The target was the peptidyl-prolyl cis-trans isomerase from Tepidimonas.

Target sequence: MNQAVHTPGPDTAPARVAPDSFVTLHYRLAGADGTVLIDTFAAQPATLSLGSGELAPALEQCLLGLAEGDEATFELPPGQAFGARDPAKVQWVAQRLLQQLGAPPEGFAVGDVVQFPTPDGQGSYAGTVRAARDDGALCVDFNHPLADQAVRLTVRIIGVL

Starting minibinder sequence: SLSFYEESERLFIKFLQLYENRDSERREELYNRWKSTMQKRRSGELSYEEAIKELKKILEEAQ

Folding the sequences together gives this model.
């Protein structure tokens, strides 16, 4: 008969990730095209507050039930993590509107991620520059970079609160 | 549940499509209404539902 080692002290077994947990972890998010959106393994761990919107719901679901010390890799099919690409989210933004929003006029190259202040100045919209036109307009793709991609999530749980 | 800024972003991206195809003073007028609507939501003068309804109305008028 095997006996578990009893660990004295406060309450006791490591918590498991729940929908409202604060989680300290290493994680890596990568798309099928090889794009690595986040990778903390070569740097400091991150802290995530589940239910806050910091992480897409499908990715949060992967974390549920994991405990300190757990390592896992999850493969999510295209569209499950960040939705489908929406062609309507690829829009030309006129130079005049870029100026009205206060976006810097130079320094943008194809592939740059740009942020536009919201019209009330309280937040920002983000997009990727796909093309530039000779009248100063930018073709901006407001889709998530991993939209319509299979996503690999690799995690190592360090702490659960 | 969607935040106001998440839903308003979806609408603003549609507005950009219409704005690109307009070069009249009307598009600047519509943009200023958009900005004012978002400011009124921030201040609490409009509820979430009232602000979204106005943004959708602006999109309809921009057609």
């Amino acid at each position: 008969m095997n006996q578990a080692v009893h660990t004295p002290g406060p309450d006791t077994a490591p918590a498991r990730v729940a929908p409202d947990s604060f989680v300290t972890l290493h994680y890596r998010l990568a798309g099928a095209d090889g794009t690595v959106l986040i990778d903390t393994f070569a740097a400091q761990p991150a802290t995530l507050s589940l239910g806050s919107g910091e992480l897409a719901p499908a990715l949060e679901q992967c974390l549920l039930g994991l405990a300190e010390g757990d390592e896992a890799t999850f493969e999510l099919p295209p569209g499950q993590a960040f939705g489908a690409r929406d062609p309507a989210k690829v829009q030309w933004v006129a130079q005049r509107l870029l100026q009205q929003l206060g976006a810097p006029p130079e320094g943008f190259a194809v592939g740059d991620v740009v942020q536009f202040p919201t019209p009330d100045g309280q937040g920002s919209y983000a997009g990727t520059v796909r093309a530039a036109r000779d009248d100063g307009a930018l073709c901006v793709d407001f889709n998530h970079p991993l939209a319509d991609q299979a996503v690999r999530l690799t995690v190592r749980i360090i702490g659960v609160l | 549940s969607l935040s106001f800024y998440e839903e308003s972003e979806r609408l603003f991206i549609k507005f950009l499509q219409l704005y690109e195809n307009r070069d009249s003073e009307r598009r600047e007028e519509l943009y200023n209404r958009w900005k004012s609507t978002m400011q009124k939501r921030r201040s609490g003068e409009l509820s979430y539902e009232e602000a979204i309804k106005e943004l959708k109305k602006i999109l309809e008028e921009a057609q």

All structures and outcomes described here came from computational prediction, not from measurement.

## Mutant 1: positions 9 and 39

Changing glutamate 9 to asparagine and glutamine 39 to methionine was predicted to impair binding severely. In the starting binder, Glu9 on helix 1 lay against target Tyr125, and Gln39 on helix 2 against target Asp120. The shorter asparagine may have fallen short of the ring, but the mutant could not be placed reliably enough to tell.

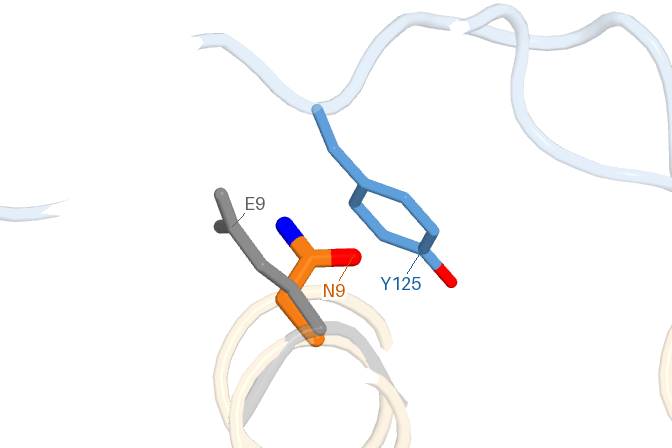
Glutamate 9 to asparagine near target Tyr125, with the old side chain in gray, the new one in orange and the target in blue. The close-ups each come from a single predicted structure, whose polar contacts are dashed; some don't hold up in repeat predictions, and the text doesn't count them.

## Mutant 2: positions 5 and 42

With tyrosine 5 changed to glutamate and arginine 42 to tyrosine, the binder underperformed in silico. Tyr5 had hydrogen-bonded to target Asp120, and Arg42 had touched target Gln122. No dependable complex emerged, although a glutamate facing that aspartate would plausibly be repelled.

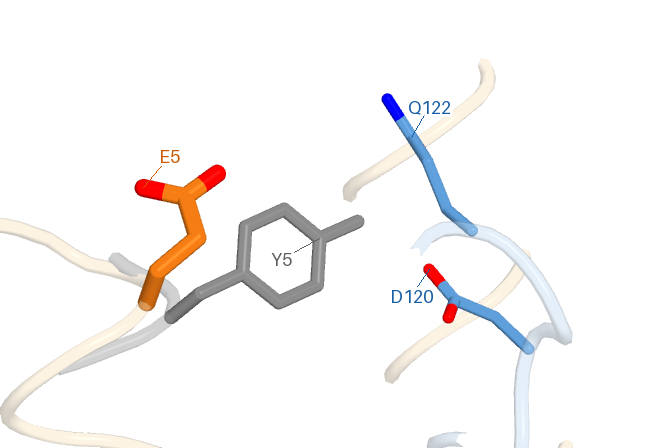
Tyrosine 5 to glutamate, overlaid on the earlier pose, with target Asp120 and Gln122.

## Mutant 3: positions 12 and 13

The predicted effect of phenylalanine 12 to isoleucine with isoleucine 13 to methionine was strongly negative. Phe12 had rested on target Pro119 and Tyr125, and Ile13 on target Lys89 and Phe142. The new arrangement was uncertain, but both replacements were hydrophobic, suggesting that this patch also demanded a particular shape.

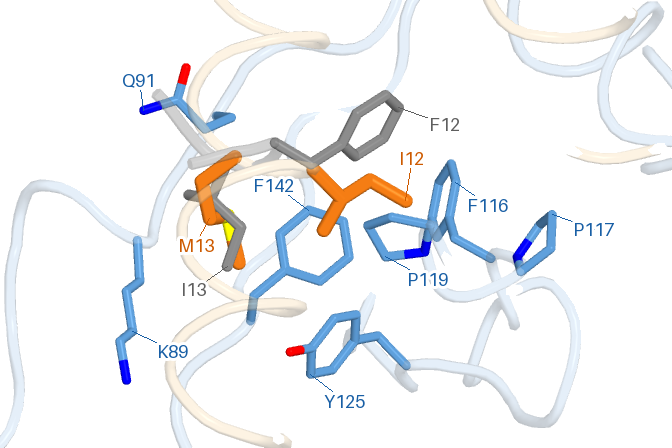
Phenylalanine 12 to isoleucine and isoleucine 13 to methionine, with target Lys89, Pro119, Tyr125 and Phe142.

## Mutant 4: positions 8 and 20

A mutant combining serine 8 to arginine with glutamate 20 to arginine was predicted to bind far more weakly. Ser8 had only grazed target Tyr125, whereas Glu20 had met target Trp92 and formed a salt bridge with target Arg133. Charge repulsion at position 20 or crowding at position 8 could explain why no convincing binding mode remained.

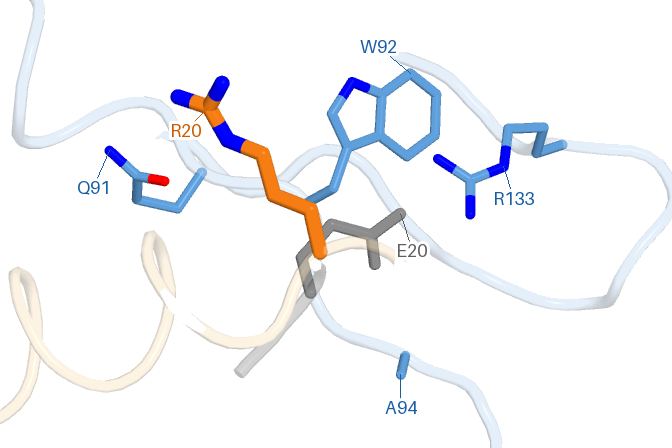
Glutamate 20 to arginine, overlaid on the earlier pose, with target Trp92 and Arg133.

## Mutant 5: positions 16 and 20

Leucine 16 to isoleucine and glutamate 20 to proline were together predicted to impair binding greatly. Leu16 had sat among target Val93, Leu97 and Phe142, and the mutant's contacts could not be assigned. Proline was the likelier cause, since it cannot pair with target Arg133 and lacks the amide hydrogen that helps hold a helix together.

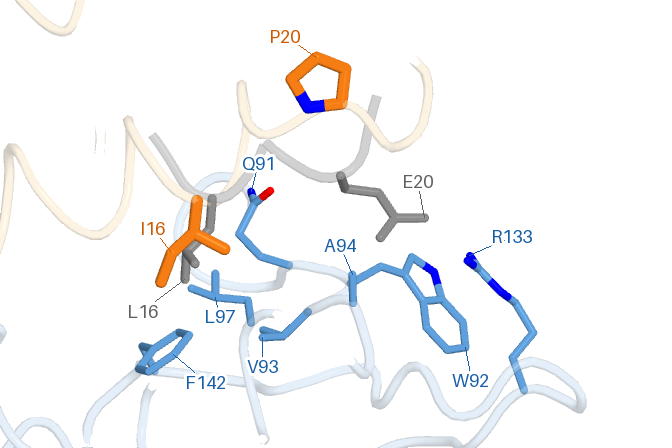
Leucine 16 to isoleucine and glutamate 20 to proline, with target Val93, Leu97, Arg133 and Phe142.

## Mutant 6: positions 9 and 17

The mutant carrying glutamate 9 to serine and glutamine 17 to histidine underperformed badly in silico, so the starting design remained the current lead. Gln17 had leaned on target Gln91, and the new pose was unreliable. As in mutant 1, a shorter residue 9 may have lost target Tyr125, though neither mutant tested that alone.

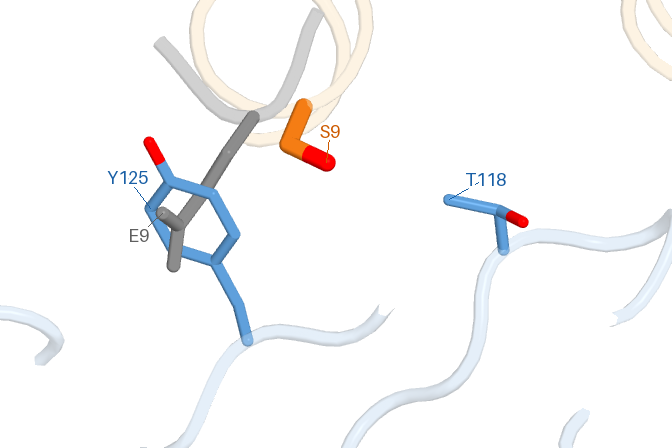
Glutamate 9 to serine, with target Thr118 and Tyr125.

## Mutant 7: positions 16 and 42

With leucine 16 changed to isoleucine and arginine 42 to tyrosine, the binder was predicted to bind much more tightly and became the current lead. Ile16 kept leucine's partners, target Val93, Leu97 and Phe142, while Tyr42 added a hydrogen bond to the existing contact with target Gln122. Elsewhere, binder Phe12 reached target Leu97, and binder Glu28 hydrogen-bonded to target Gln100.

Neither substitution could be credited separately. Both had appeared in unsuccessful pairs, however, which pointed to Glu5 and Pro20 as the earlier liabilities. A useful substitution can be hidden by its companion.

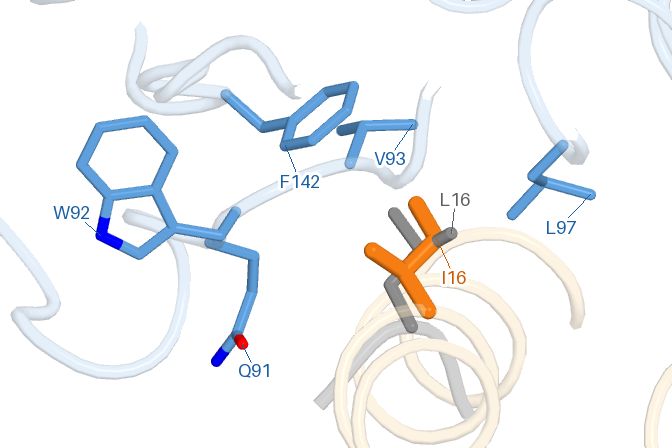
Leucine 16 to isoleucine, with target Val93, Leu97 and Phe142.

## Mutant 8: positions 4 and 9

Phenylalanine 4 to tyrosine with glutamate 9 to arginine was predicted to improve binding, and both substitutions were carried forward. Residue 4 made no lasting target contact in either form. Arg9 stayed against target Tyr125 and donated a hydrogen bond to the backbone of target Phe142, which may have outweighed its closeness to the positive target Lys89. Meanwhile, binder Tyr5 left target Asp120 for target Tyr125 and the backbone of target Ser124, and binder Ser8 settled against target Pro119.

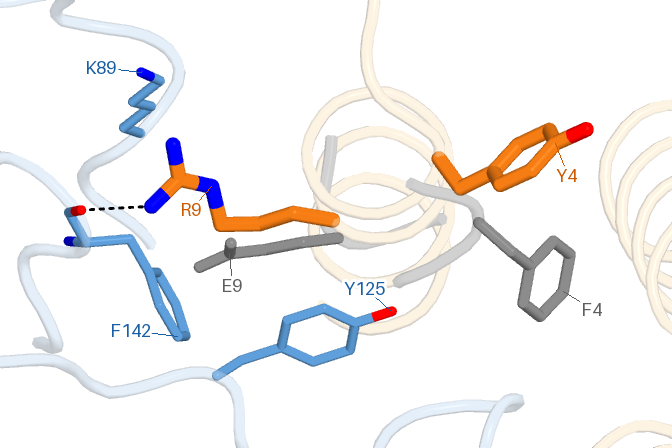
Glutamate 9 to arginine and phenylalanine 4 to tyrosine, with target Lys89, Tyr125 and Phe142.

## Mutant 9: positions 6 and 31

For glutamate 6 to valine with tyrosine 31 to aspartate, the predicted effect was sharply negative. Glu6 had no stable partner, but Tyr31 had covered target Leu97 and Gln100 and hydrogen-bonded to the latter's backbone. The mutant had no trustworthy pose, probably because a small charged group was a poor replacement for a ring beside leucine.

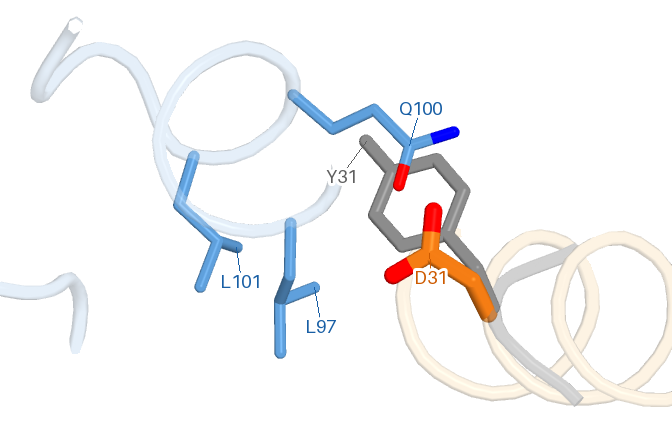
Tyrosine 31 to aspartate, overlaid on the earlier pose, with target Leu97, Gln100 and Leu101.

## Mutant 10: positions 5 and 41

Changing tyrosine 5 to histidine and arginine 41 to glutamate was predicted to impair binding. His5 did not keep tyrosine's hold on target Ser124 and Tyr125, and Glu41 gave up arginine's contact with target Pro119. The binder shifted and gained a salt bridge from its Glu6 to target Lys89, apparently too little to compensate.

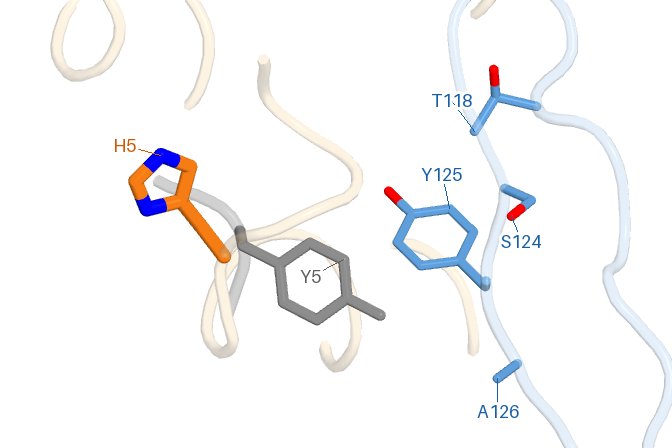
Tyrosine 5 to histidine, with target Ser124 and Tyr125.

## Mutant 11: positions 15 and 28

Phenylalanine 15 to leucine and glutamate 28 to phenylalanine gave a mutant predicted to bind much more weakly. Leu15 lost the ring's contact with target Leu97. Phe28 merely brushed target Gln100, whereas glutamate had hydrogen-bonded to it and formed a salt bridge with target Arg96. The binder also moved, separating its Tyr5 from target Ser124 and Tyr125.

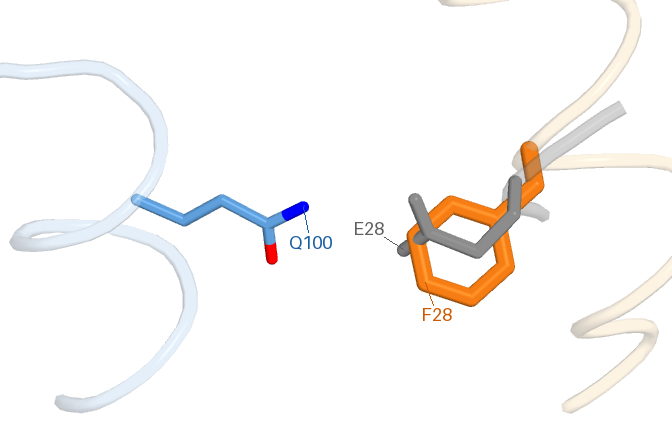
Glutamate 28 to phenylalanine near target Gln100, with the old binder overlaid on the new pose.

## Mutant 12: positions 16 and 41

After isoleucine 16 was changed to glutamate and arginine 41 to serine, the design underperformed heavily in silico. Ile16 had nestled against target Gln91, Val93 and Phe142, and Arg41 against target Pro119. The resulting complex was ill defined, but burying a carboxylate in a largely hydrophobic patch was probably costly.

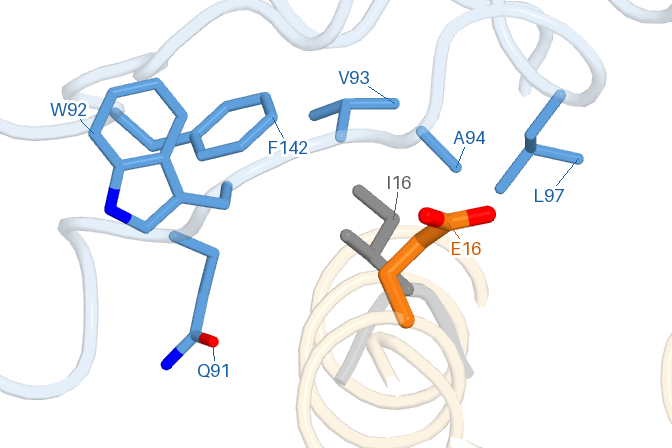
Isoleucine 16 to glutamate, overlaid on the earlier pose, with target Gln91, Val93 and Phe142.

## Mutant 13: positions 27 and 28

Arginine 27 to leucine with glutamate 28 to tyrosine had a large negative predicted effect. Residue 27 lost only a glancing contact with target Ala94. Tyr28 lay against target Arg96 and Gln100 without glutamate's salt bridge or hydrogen bond, and binder Phe12 lost target Phe116. Together with mutant 11, this suggested that aromatic bulk could not replace charge pairing at position 28.

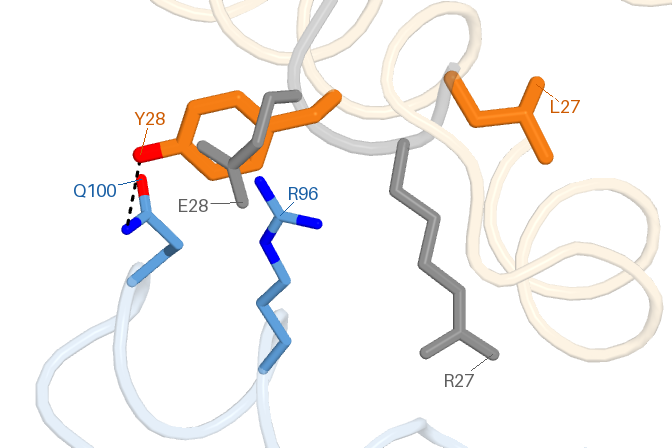
Glutamate 28 to tyrosine and arginine 27 to leucine near target Arg96 and Gln100, with the old binder overlaid on the new pose.

## Mutant 14: positions 15 and 48

The binder bearing phenylalanine 15 to tryptophan and tyrosine 48 to leucine was predicted to bind more weakly. Trp15 did not maintain contact with target Leu97, and Leu48, on helix 3, lost tyrosine's packing against target Pro119 and Asp120. Since smaller and larger residues had both lost contact at position 15, phenylalanine seemed the better fit.

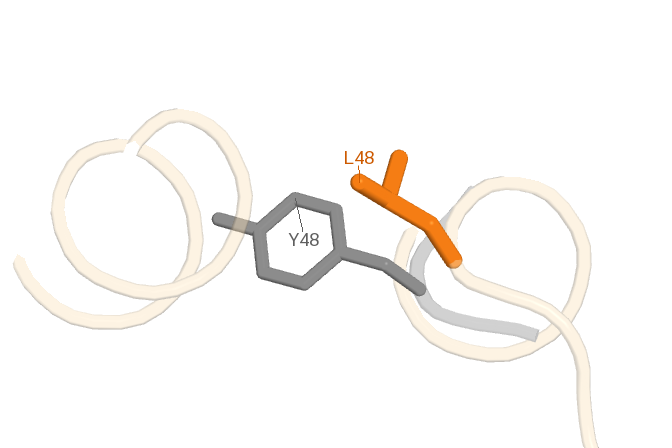
Tyrosine 48 to leucine, with the old binder overlaid on the new pose and no target residue near enough to draw.

## Mutant 15: positions 12 and 55

Phenylalanine 12 to tyrosine and leucine 55 to alanine were predicted to impair binding substantially. Phe12 had been surrounded by target Leu101, Phe116, Tyr125 and Phe142, while Leu55 had scarcely reached target Pro119. No clear binding mode emerged. The added hydroxyl may have been unwelcome in that hydrophobic pocket, or alanine may have loosened the binder's own fold.

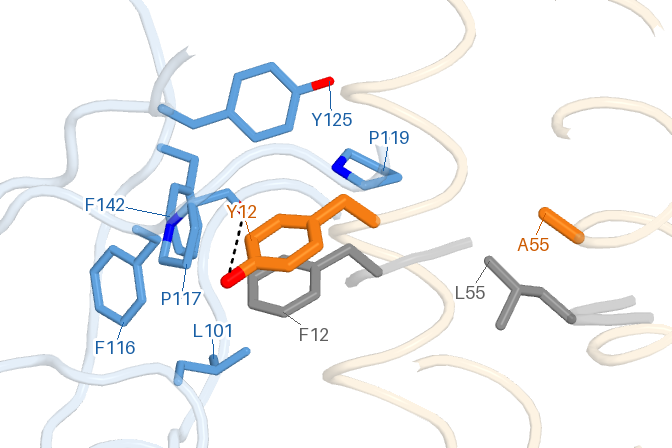
Phenylalanine 12 to tyrosine and leucine 55 to alanine, with target Leu101, Phe116, Pro119, Tyr125 and Phe142.

## Mutant 16: positions 9 and 42

The predicted effect of arginine 9 to tryptophan with tyrosine 42 to serine was negative. Trp9 packed against target Tyr125 and Phe142 but lacked arginine's hydrogen bond. In the current lead, Tyr42 had hydrogen-bonded to the backbone of target Thr118 and lain over target Pro119 and Gly121, and serine kept none of this. Removing the like charge near target Lys89 apparently did not repay these losses.

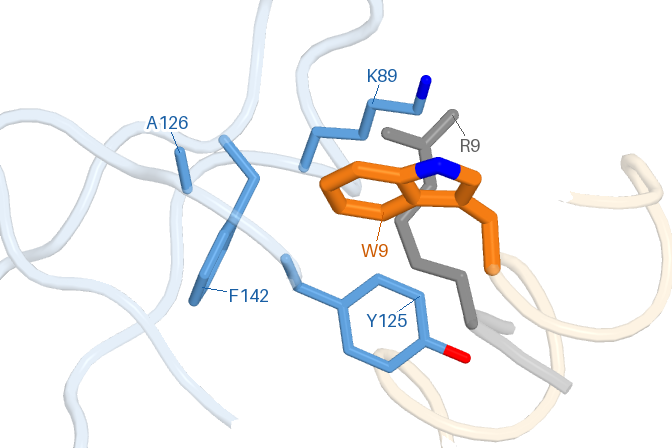
Arginine 9 to tryptophan, with target Lys89, Tyr125 and Phe142.

## Mutant 17: positions 42 and 48

Changing tyrosine 42 to leucine and tyrosine 48 to tryptophan left predicted binding essentially unchanged, and the current lead was retained. Leu42 traded tyrosine's loop contacts for packing against target Asp120. Trp48 stayed on target Pro119 and Asp120 and added a hydrogen bond to the aspartate, so a gain at one position may have offset a loss at the other.

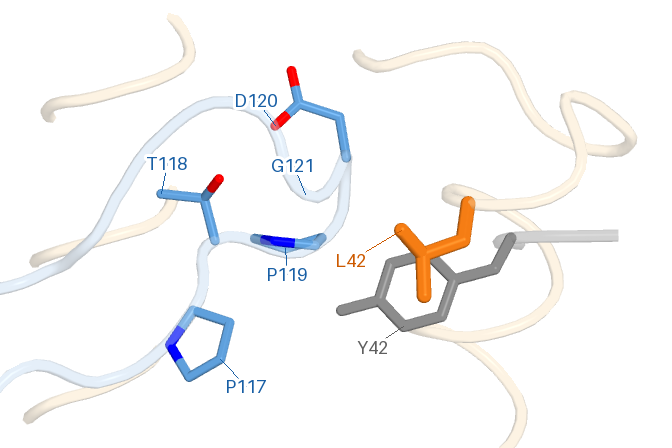
Tyrosine 42 to leucine, with the target loop from Pro117 to Gly121.

## The final design and what the predictions favored

Mutant 8 was the best design and far outperformed the start in silico. It carried phenylalanine 4 to tyrosine, glutamate 9 to arginine, leucine 16 to isoleucine and arginine 42 to tyrosine.

Final sequence: SLSYYEESRRLFIKFIQLYENRDSERREELYNRWKSTMQKRYSGELSYEEAIKELKKILEEAQ

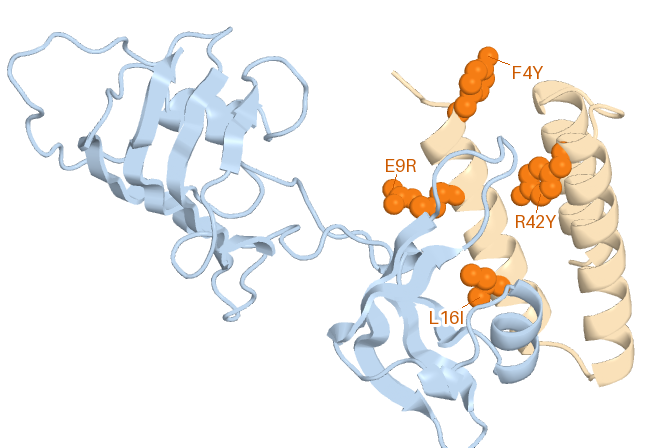
The final complex, with the target in pale blue, the binder in pale orange and the side chains that differ from the start as orange spheres.

Because substitutions came in pairs, preferences at single positions remained inferences. On helix 1, the predictions favored a closely fitted hydrophobic center of Phe12, Ile13, Phe15 and Ile16 against the target surface formed by Val93, Leu97, Leu101, Phe116, Tyr125 and Phe142. Beside it, they favored side chains able both to pack on target Tyr125 and to hydrogen-bond to the target backbone, as binder Tyr5 and Arg9 did.

Around this center, the predictions favored binder Glu20 and Glu28 opposite target Arg133 and Arg96, respectively, and binder Tyr31 over target Leu97 and Gln100. Large side chains at binder positions 42 and 48 suited the target loop around Pro119, with some latitude in identity. The predictions disfavored charged or polar groups in the hydrophobic center, short residues at position 9, proline or a positive charge at position 20, and aromatic rings in place of the salt bridge at position 28.